Varying an antibody against a Pseudodesulfovibrio replication protein O domain

The starting design is an antibody Fv modelled with its heavy and light loops spread across a Pseudodesulfovibrio protein that contains a bacteriophage lambda replication protein O N-terminal domain. All structures and outcomes here come from computation, and none was measured in an experiment.

Target: MTRTKSKPRQSYKQANGAYDPKKCHTQFYHWLYNALIGRKLSGAEWAIIMYIIRNNIGYGGAPAIFRRDDVAKLTGYDPKTVSRAFSVFMKKNIIIPHESSKKAVQVNFNTVEWLD

Starting design: VH: DVQLQESGPSLVKPSQTLSLTCSVTGDSISNHSWSWIRKFPGNRLEYMGYVLKNGKIYYNPSLKSRISITRDTSKNQYYLDLNSVTTEDTATYYCANTQSGYWGQGTLVTVSA VL: DIVLTQSPATLSVTPGNSVSLSCRASQSINLLLHWYQQKSHESPRLLIKYADIRASGIPSRFSGSGSGTDFTLSINSVETEDFGMYFCQQSTNTHRTFGGGTKLEIK

This is the structural model for those sequences.
Amino acid sequence: MTRTKSKPRQSYKQANGAYDPKKCHTQFYHWLYNALIGRKLSGAEWAIIMYIIRNNIGYGGAPAIFRRDDVAKLTGYDPKTVSRAFSVFMKKNIIIPHESSKKAVQVNFNTVEWLD
Amino acid sequence: DVQLQESGPSLVKPSQTLSLTCSVTGDSISNHSWSWIRKFPGNRLEYMGYVLKNGKIYYNPSLKSRISITRDTSKNQYYLDLNSVTTEDTATYYCANTQSGYWGQGTLVTVSA
Amino acid sequence: DIVLTQSPATLSVTPGNSVSLSCRASQSINLLLHWYQQKSHESPRLLIKYADIRASGIPSRFSGSGSGTDFTLSINSVETEDFGMYFCQQSTNTHRTFGGGTKLEIK
């Protein structure tokens, strides 16, 4: 019931040395799902926010580094489409800068501050 | 790196307006949310208000009748005006980007006759 | 207003020992609880965001836990530079509030 979120997730290799698919997952919080599902995101926007969630929340709050060309290769969208989707999330305050660097972002957990 | 610096008077008379400036370097204020926070004698912190990227502002309800937060993106500054001060407004005032953990060094403002 | 109650008000500890600081909210604030450290003559320093995410550059001896109404900041093996004030802060609604603080002092 209560999640053990106080500790950083161990990497798969550090945890046991053998692959365990039940431990290789990213939390998609119910509140995050509920905040996103009604926004009518495009396919590209879904790909970008899932990338950010994986690299930020999926690594225990680590900075998600956004490099357009790397994200384009990963998602299969062209770089301009990736940049537009990223810009939408920044403008709407859904993603915000991470304190570690100017290129790093994080999900804004304060959904009351998300803009339309 | 982002740096914040408060400036303004250190002494204000009762019934006057306390006006402070936060000067920001290292990034555009249009890219972040910005806050005013004060620390009273006795180590009590109060969140006074904050402004979002698009200029939307939220104030502490107990201060709403006398507080104003504004910004000037061309100067990369944002401001606090607190009207009708009393001695109970004596505090150290901080500007901050609390989402990223950046704070100014703080400025003590004494309200005294 | 969402009231945050921190306990104990003062905590005396010998360096090397571990401590836990409590913050309790008057209503559920989900995960939107943040921990700050403030040493004498310094600005507050973000330690933990969103209940259990360590801020960049914060030593691993600091950790956070909890959700809903009950939250804990843990410091494993307290070091001499850790003494000072600790505050919790919630951001659940547009009226953000701080707890009253816990003073961590040398025993």

Numbering runs sequentially along each chain. Antibody residues are marked heavy or light, and all others belong to the target. Heavy CDR-H2 meets Met90, Asn93, Glu113 and Leu115, while CDR-H3 lies along Ile96 to Glu99. The light chain covers Tyr29, Phe109 and Asn110 and forms salt bridges with Glu99 and Glu113. This design is the first lead.

Problem. A candidate changes heavy serine 33 to methionine, heavy tyrosine 102 to tryptophan and light asparagine 30 to serine. The tyrosine hydrogen-bonds to the Glu99 backbone, while the serine grazes Asn93 and the asparagine Trp31. How does it compare?

Solution. Predicted binding is essentially unchanged, and the starting design stays. None of the new residues keeps a steady contact, which suggests the old contacts contribute little here.

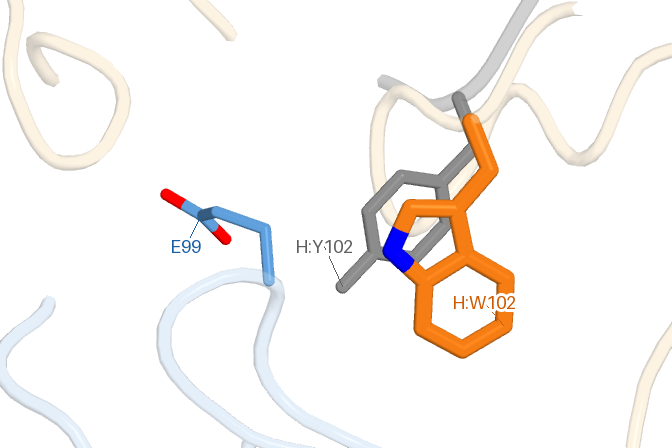
Heavy tyrosine 102 to tryptophan near Glu99, with the old side chain gray, the new one orange and the target blue. Throughout, dashed lines are the polar contacts of just the one model drawn; the text follows the consensus of the predictions, so the two can differ.

Problem. Light Tyr50 rests on Phe109, and light Arg96 forms a salt bridge with Glu113. What follows from changing light tyrosine 50 to tryptophan and light arginine 96 to proline?

Solution. The pair is predicted to be deleterious. Tryptophan still meets Phe109, but proline loses Glu113, and heavy Lys53 loses its bond to Asn93. The missing charge pair is a plausible cause.

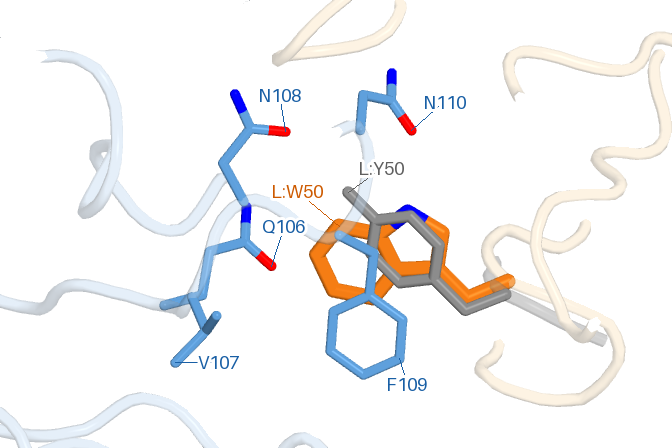
Light tyrosine 50 to tryptophan, beside Gln106 to Asn110.

Problem. Consider light leucine 32 to isoleucine, light aspartate 52 to lysine and light serine 56 to glycine. The leucine contacts Phe109, the aspartate brushes Lys5, and the serine lies against Glu99 and Ser100. What happens?

Solution. A weaker binder is expected. Isoleucine keeps Phe109, lysine makes no steady contact, and glycine retains only a backbone bond to Glu99. Heavy CDR-H3 also releases Glu99, and light Ser91 releases Asn110, so the cost may be spread widely.

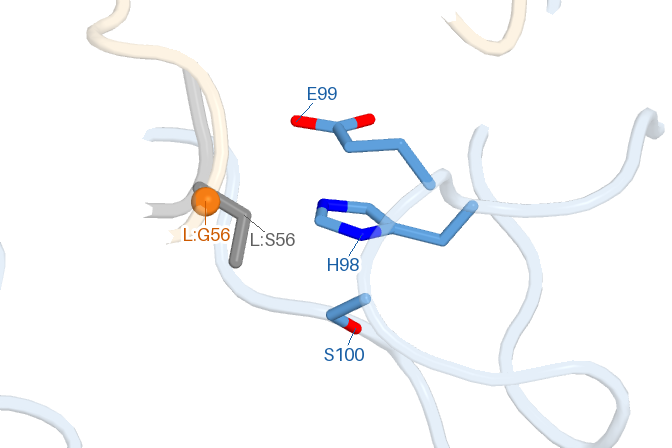
Light serine 56 to glycine, with His98, Glu99 and Ser100.

Problem. Light Leu31 touches Lys5 and Tyr29, light Leu32 touches Phe109, and light Arg96 pairs with Glu113. How do light leucine 31 to tyrosine, leucine 32 to isoleucine and arginine 96 to histidine fare?

Solution. They come out behind in the prediction. Tyrosine reaches Trp31 and Phe109, isoleucine keeps Phe109, and both histidine and heavy Tyr50 hydrogen-bond to Glu113. These bonds may not repay the lost salt bridge and heavy-chain contacts with Glu99.

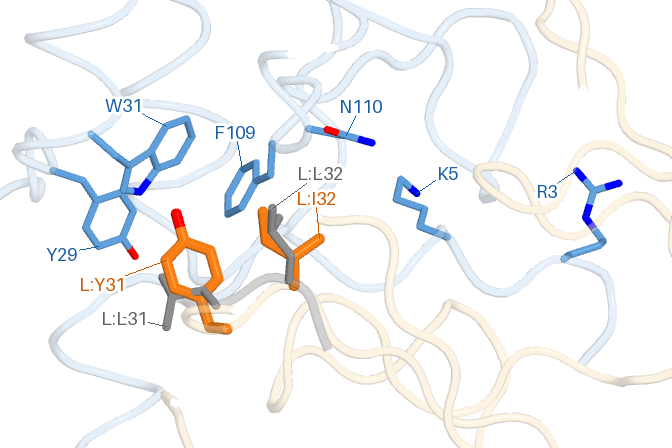
Light leucine 31 to tyrosine and leucine 32 to isoleucine, near Tyr29, Trp31 and Phe109.

Problem. Heavy Lys53 bonds to Asn93 and the Met90 backbone, heavy Asn54 touches Leu115, and heavy Ser100 touches Glu99. What comes of heavy lysine 53 to arginine, asparagine 54 to glutamine and serine 100 to phenylalanine?

Solution. Predicted binding is greatly improved, and this becomes the current lead. Arginine keeps the lysine's bonds, adds the Ile95 backbone and lies on Ile96 and Pro97. The longer glutamine reaches Asn93 and the Met90 backbone, while phenylalanine covers Pro97 to Glu99. The pose shifts, with heavy Tyr50 replacing heavy Gln99 as a bonding partner of Glu113. Extra reach and buried surface probably help, though no single change can be credited.

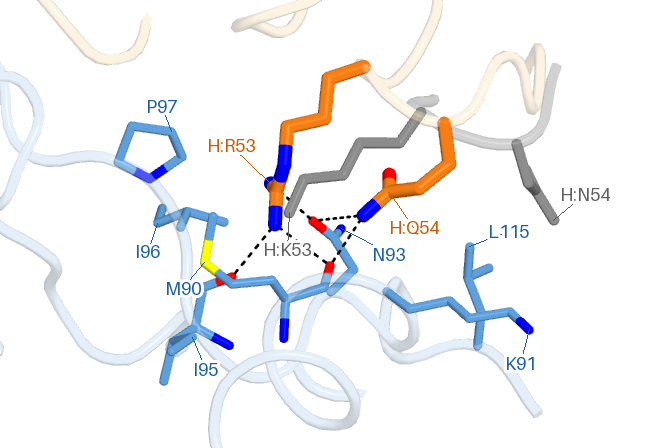
Heavy lysine 53 to arginine and asparagine 54 to glutamine, with Met90, Asn93, Ile95 to Pro97 and Leu115.

Problem. Light Asn30 now rests on Trp31, and light Ser91 makes a backbone bond with Asn110. Do light asparagine 30 to glycine and serine 91 to arginine matter?

Solution. The candidate is predicted to be neutral, so the current lead remains. Contacts with Trp31 and Tyr29 fade, but the backbone bond survives, and light Asn93 adds another to Asn110, perhaps compensating.

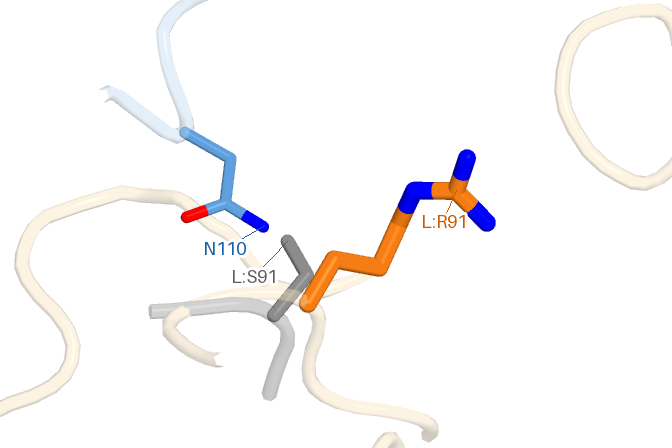
Light serine 91 to arginine, beside Asn110.

Problem. Take heavy tyrosine 102 to phenylalanine, light tyrosine 50 to methionine and light serine 91 to lysine. The old residues respectively skim Glu99, contact Phe109 and bond to Asn110. What is the effect?

Solution. By the model, this candidate is less likely to bind. Phenylalanine still skims Glu99 and methionine meets Phe109, but lysine and light Leu32 largely let go of Asn110. Loosening around Asn110 may be responsible.

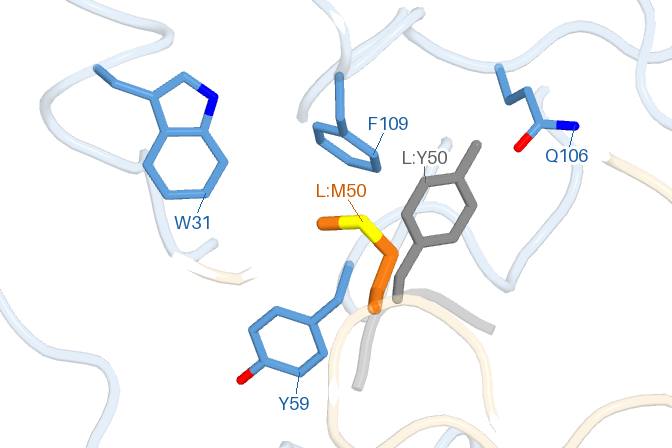
Light tyrosine 50 to methionine, with Trp31, Tyr59, Gln106 and Phe109.

Problem. Heavy Phe100 covers Pro97 to Glu99, and light Leu32 covers Phe109 and Asn110. What about heavy phenylalanine 100 to tyrosine with light leucine 32 to glutamate?

Solution. Predicted binding is reduced. Tyrosine bonds to the Pro97 backbone and glutamate to Asn110, but their packing against Pro97, His98 and Phe109 goes, and the pose shifts. These patches seem to prefer nonpolar cover.

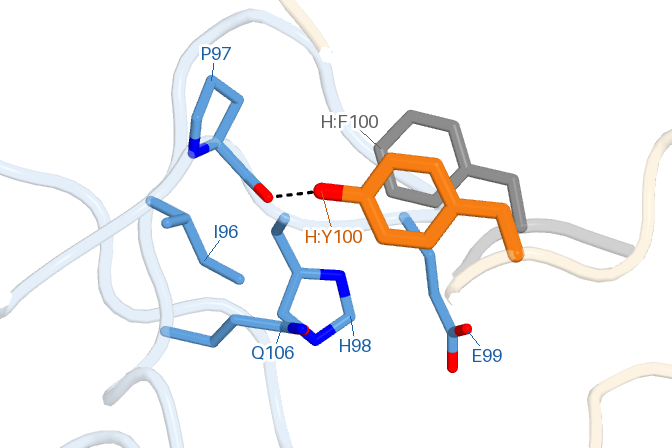
Heavy phenylalanine 100 to tyrosine, with Ile96 to Glu99 and Gln106.

Problem. Heavy Gln54 bonds to Met90 and Asn93, light Ile53 grazes Gly60 and Gly61, and light Arg54 has no steady partner. How does a candidate with heavy glutamine 54 to asparagine, light isoleucine 53 to glutamine and light arginine 54 to leucine do?

Solution. It falls far behind in the prediction. The light glutamine settles on the glycines and leucine stays clear, but asparagine only brushes Leu115. Being one carbon shorter, it probably cannot reach Met90 and Asn93.

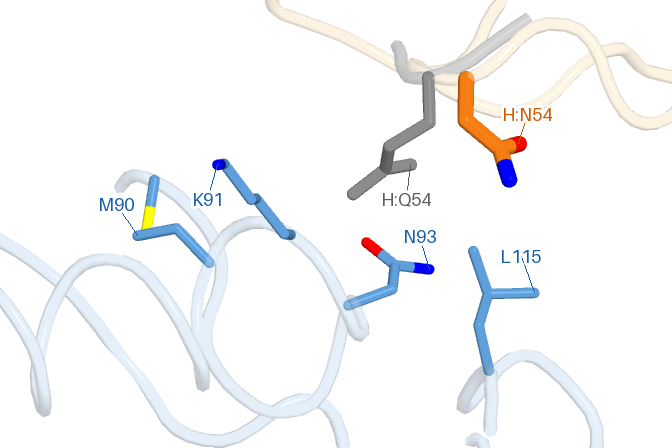
Heavy glutamine 54 to asparagine, with Met90, Lys91, Asn93 and Leu115.

Problem. Heavy Gln54 sits among Met90, Asn93 and Leu115, while heavy Tyr58 lightly touches Val112, Glu113 and Leu115. What results from heavy glutamine 54 to tyrosine and tyrosine 58 to leucine?

Solution. A much weaker binder is expected. The model finds no reliable placement, so contacts cannot explain the result.

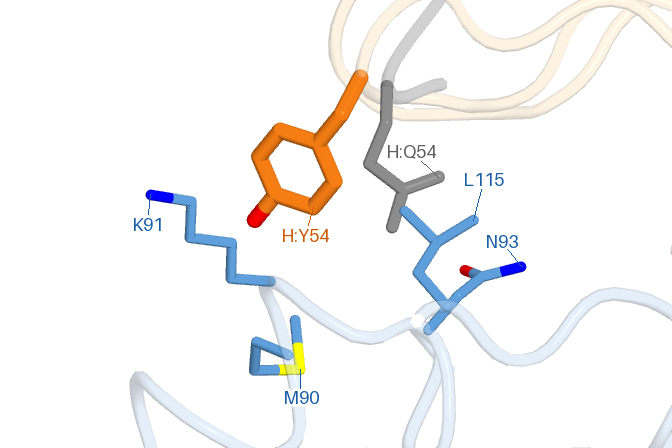
Heavy glutamine 54 to tyrosine, with Met90, Lys91, Asn93 and Leu115.

Problem. Heavy Tyr58 borders Glu113, the salt-bridge partner of light Arg96. What do heavy tyrosine 58 to isoleucine and light arginine 96 to serine do?

Solution. They are predicted to be strongly deleterious, again without a trustworthy pose. Losing the salt bridge would fit the earlier replacements of light Arg96, but heavy Tyr58 is missing from both unplaced candidates and may matter too.

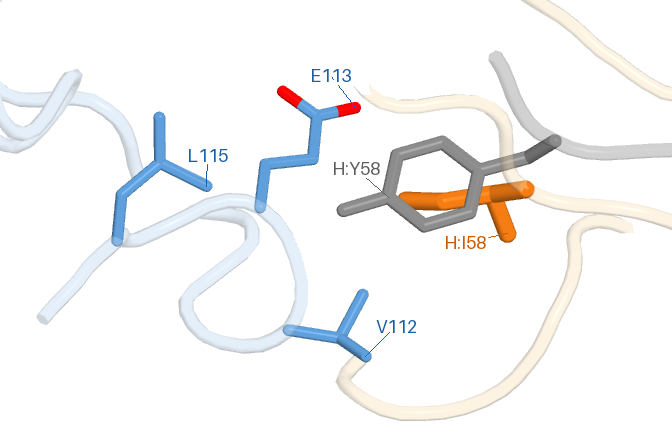
Heavy tyrosine 58 to isoleucine, with Val112, Glu113 and Leu115.

Problem. Heavy Arg53 bonds to Met90, Asn93 and Ile95, light Leu31 contacts Tyr29, and light Arg54 is free of the target. What if heavy arginine 53 goes to phenylalanine, light leucine 31 to serine and light arginine 54 to threonine?

Solution. Predicted binding is sharply reduced. Phenylalanine lies against Met90, Ile96 and Pro97 but cannot donate side-chain hydrogen bonds, and neither new light residue holds a contact. Bulk alone seems insufficient at heavy 53.

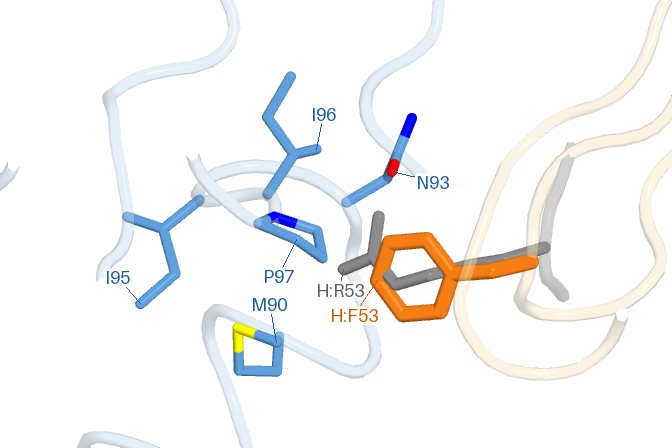
Heavy arginine 53 to phenylalanine, with Met90, Asn93 and Ile95 to Pro97.

Problem. Light Asn30 rests on Trp31, and light Thr94 grazes Val112. Where do light asparagine 30 to serine and threonine 94 to isoleucine leave the design?

Solution. It is less likely to bind, by the model. Both new residues only skim those partners. The contacts explain little, since losing Trp31 was tolerated before.

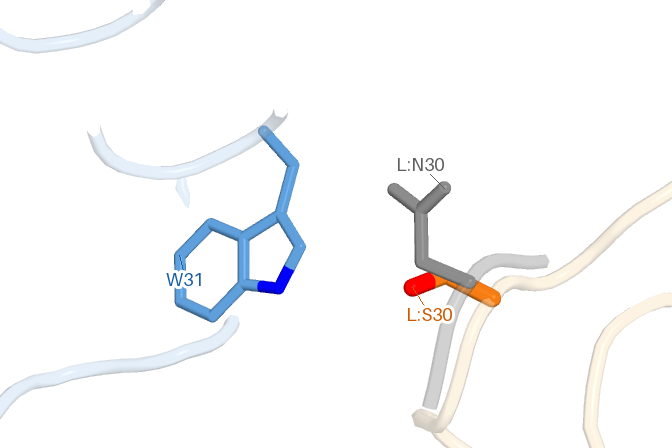
Light asparagine 30 to serine, beside Trp31.

Problem. Heavy Asn31 brushes Pro97, and light Asn93 brushes Asn110 and Val112. How do heavy asparagine 31 to arginine and light asparagine 93 to isoleucine compare?

Solution. Together they are predicted to be beneficial, giving a new current lead. Arginine lies against Lys102, isoleucine skims Val112, and heavy Tyr102 bonds to Glu99, although a bond to Pro97 and some packing on Asn110 go. Arginine and lysine are both positive, so any gain there is more plausibly from packing than from charge.

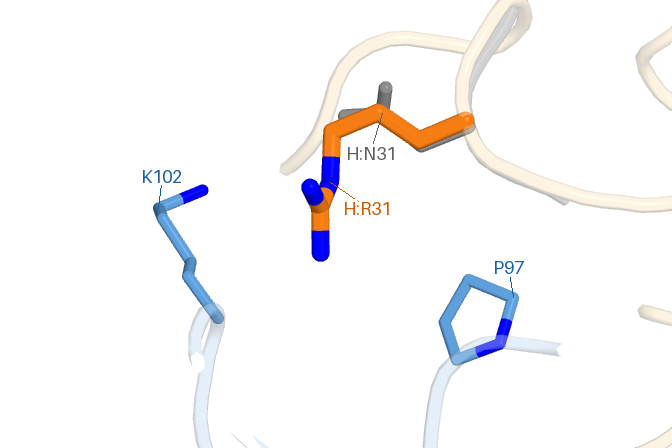
Heavy asparagine 31 to arginine, with Pro97 and Lys102.

Problem. Heavy Leu52 contacts Glu113 and Leu115, light Leu32 contacts Phe109, and light Ile53 grazes Gly60 and Gly61. What follows from heavy leucine 52 to phenylalanine, light leucine 32 to alanine and light isoleucine 53 to lysine?

Solution. The candidate comes out far behind in the prediction. Phenylalanine keeps its partners but may crowd its neighbours, as heavy Tyr50 loses Glu113 and heavy Arg53 loses Ile96. Alanine no longer reaches Phe109, and lysine only brushes Tyr29.

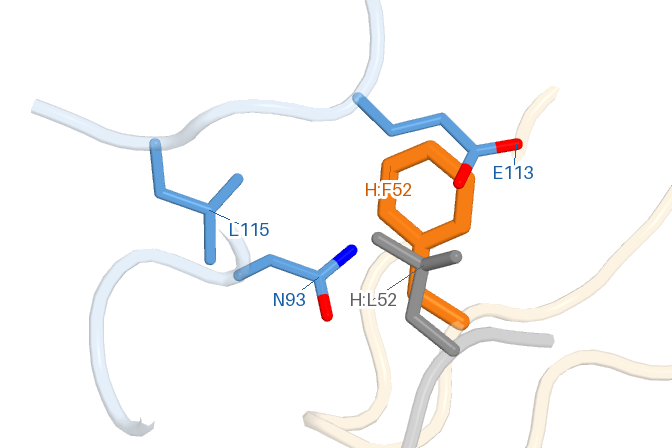
Heavy leucine 52 to phenylalanine, with Asn93, Glu113 and Leu115.

The best design carries heavy Arg31, Arg53, Gln54 and Phe100 with light Ile93. Its interface is confidently modelled, and it is expected to be a much stronger binder than the start.

Final design: VH: DVQLQESGPSLVKPSQTLSLTCSVTGDSISRHSWSWIRKFPGNRLEYMGYVLRQGKIYYNPSLKSRISITRDTSKNQYYLDLNSVTTEDTATYYCANTQFGYWGQGTLVTVSA VL: DIVLTQSPATLSVTPGNSVSLSCRASQSINLLLHWYQQKSHESPRLLIKYADIRASGIPSRFSGSGSGTDFTLSINSVETEDFGMYFCQQSTITHRTFGGGTKLEIK

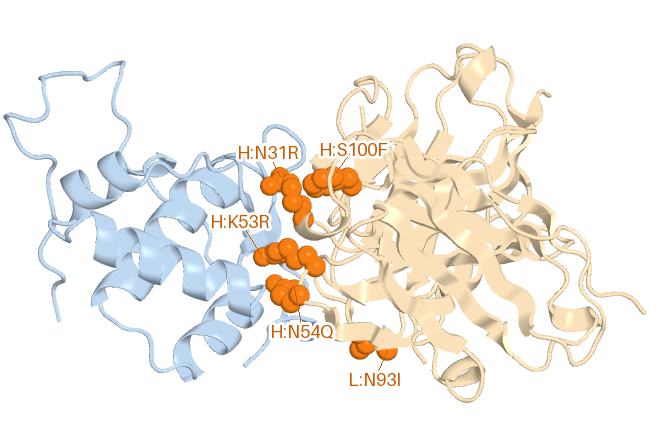
The final complex, with the target pale blue, the antibody pale orange and the changed side chains as orange spheres.

The predictions favor long hydrogen-bond donors at heavy 53 and 54, arginine and glutamine, reaching Asn93 and the backbone around Met90. They favor phenylalanine at heavy 100 over Pro97 to Glu99, leucine at light 32 and tyrosine at light 50 against Phe109, and arginine at light 96 opposite Glu113. Heavy Leu52 and Tyr58 are best kept near Leu115, and heavy Arg31 with light Ile93 adds a further predicted gain. Because the changes came in groups, each preference is an inference. On that basis, avoid aromatic rings at heavy 52 to 54, a shorter heavy 54, a small or charged light 32, and giving up the salt bridge to Glu113.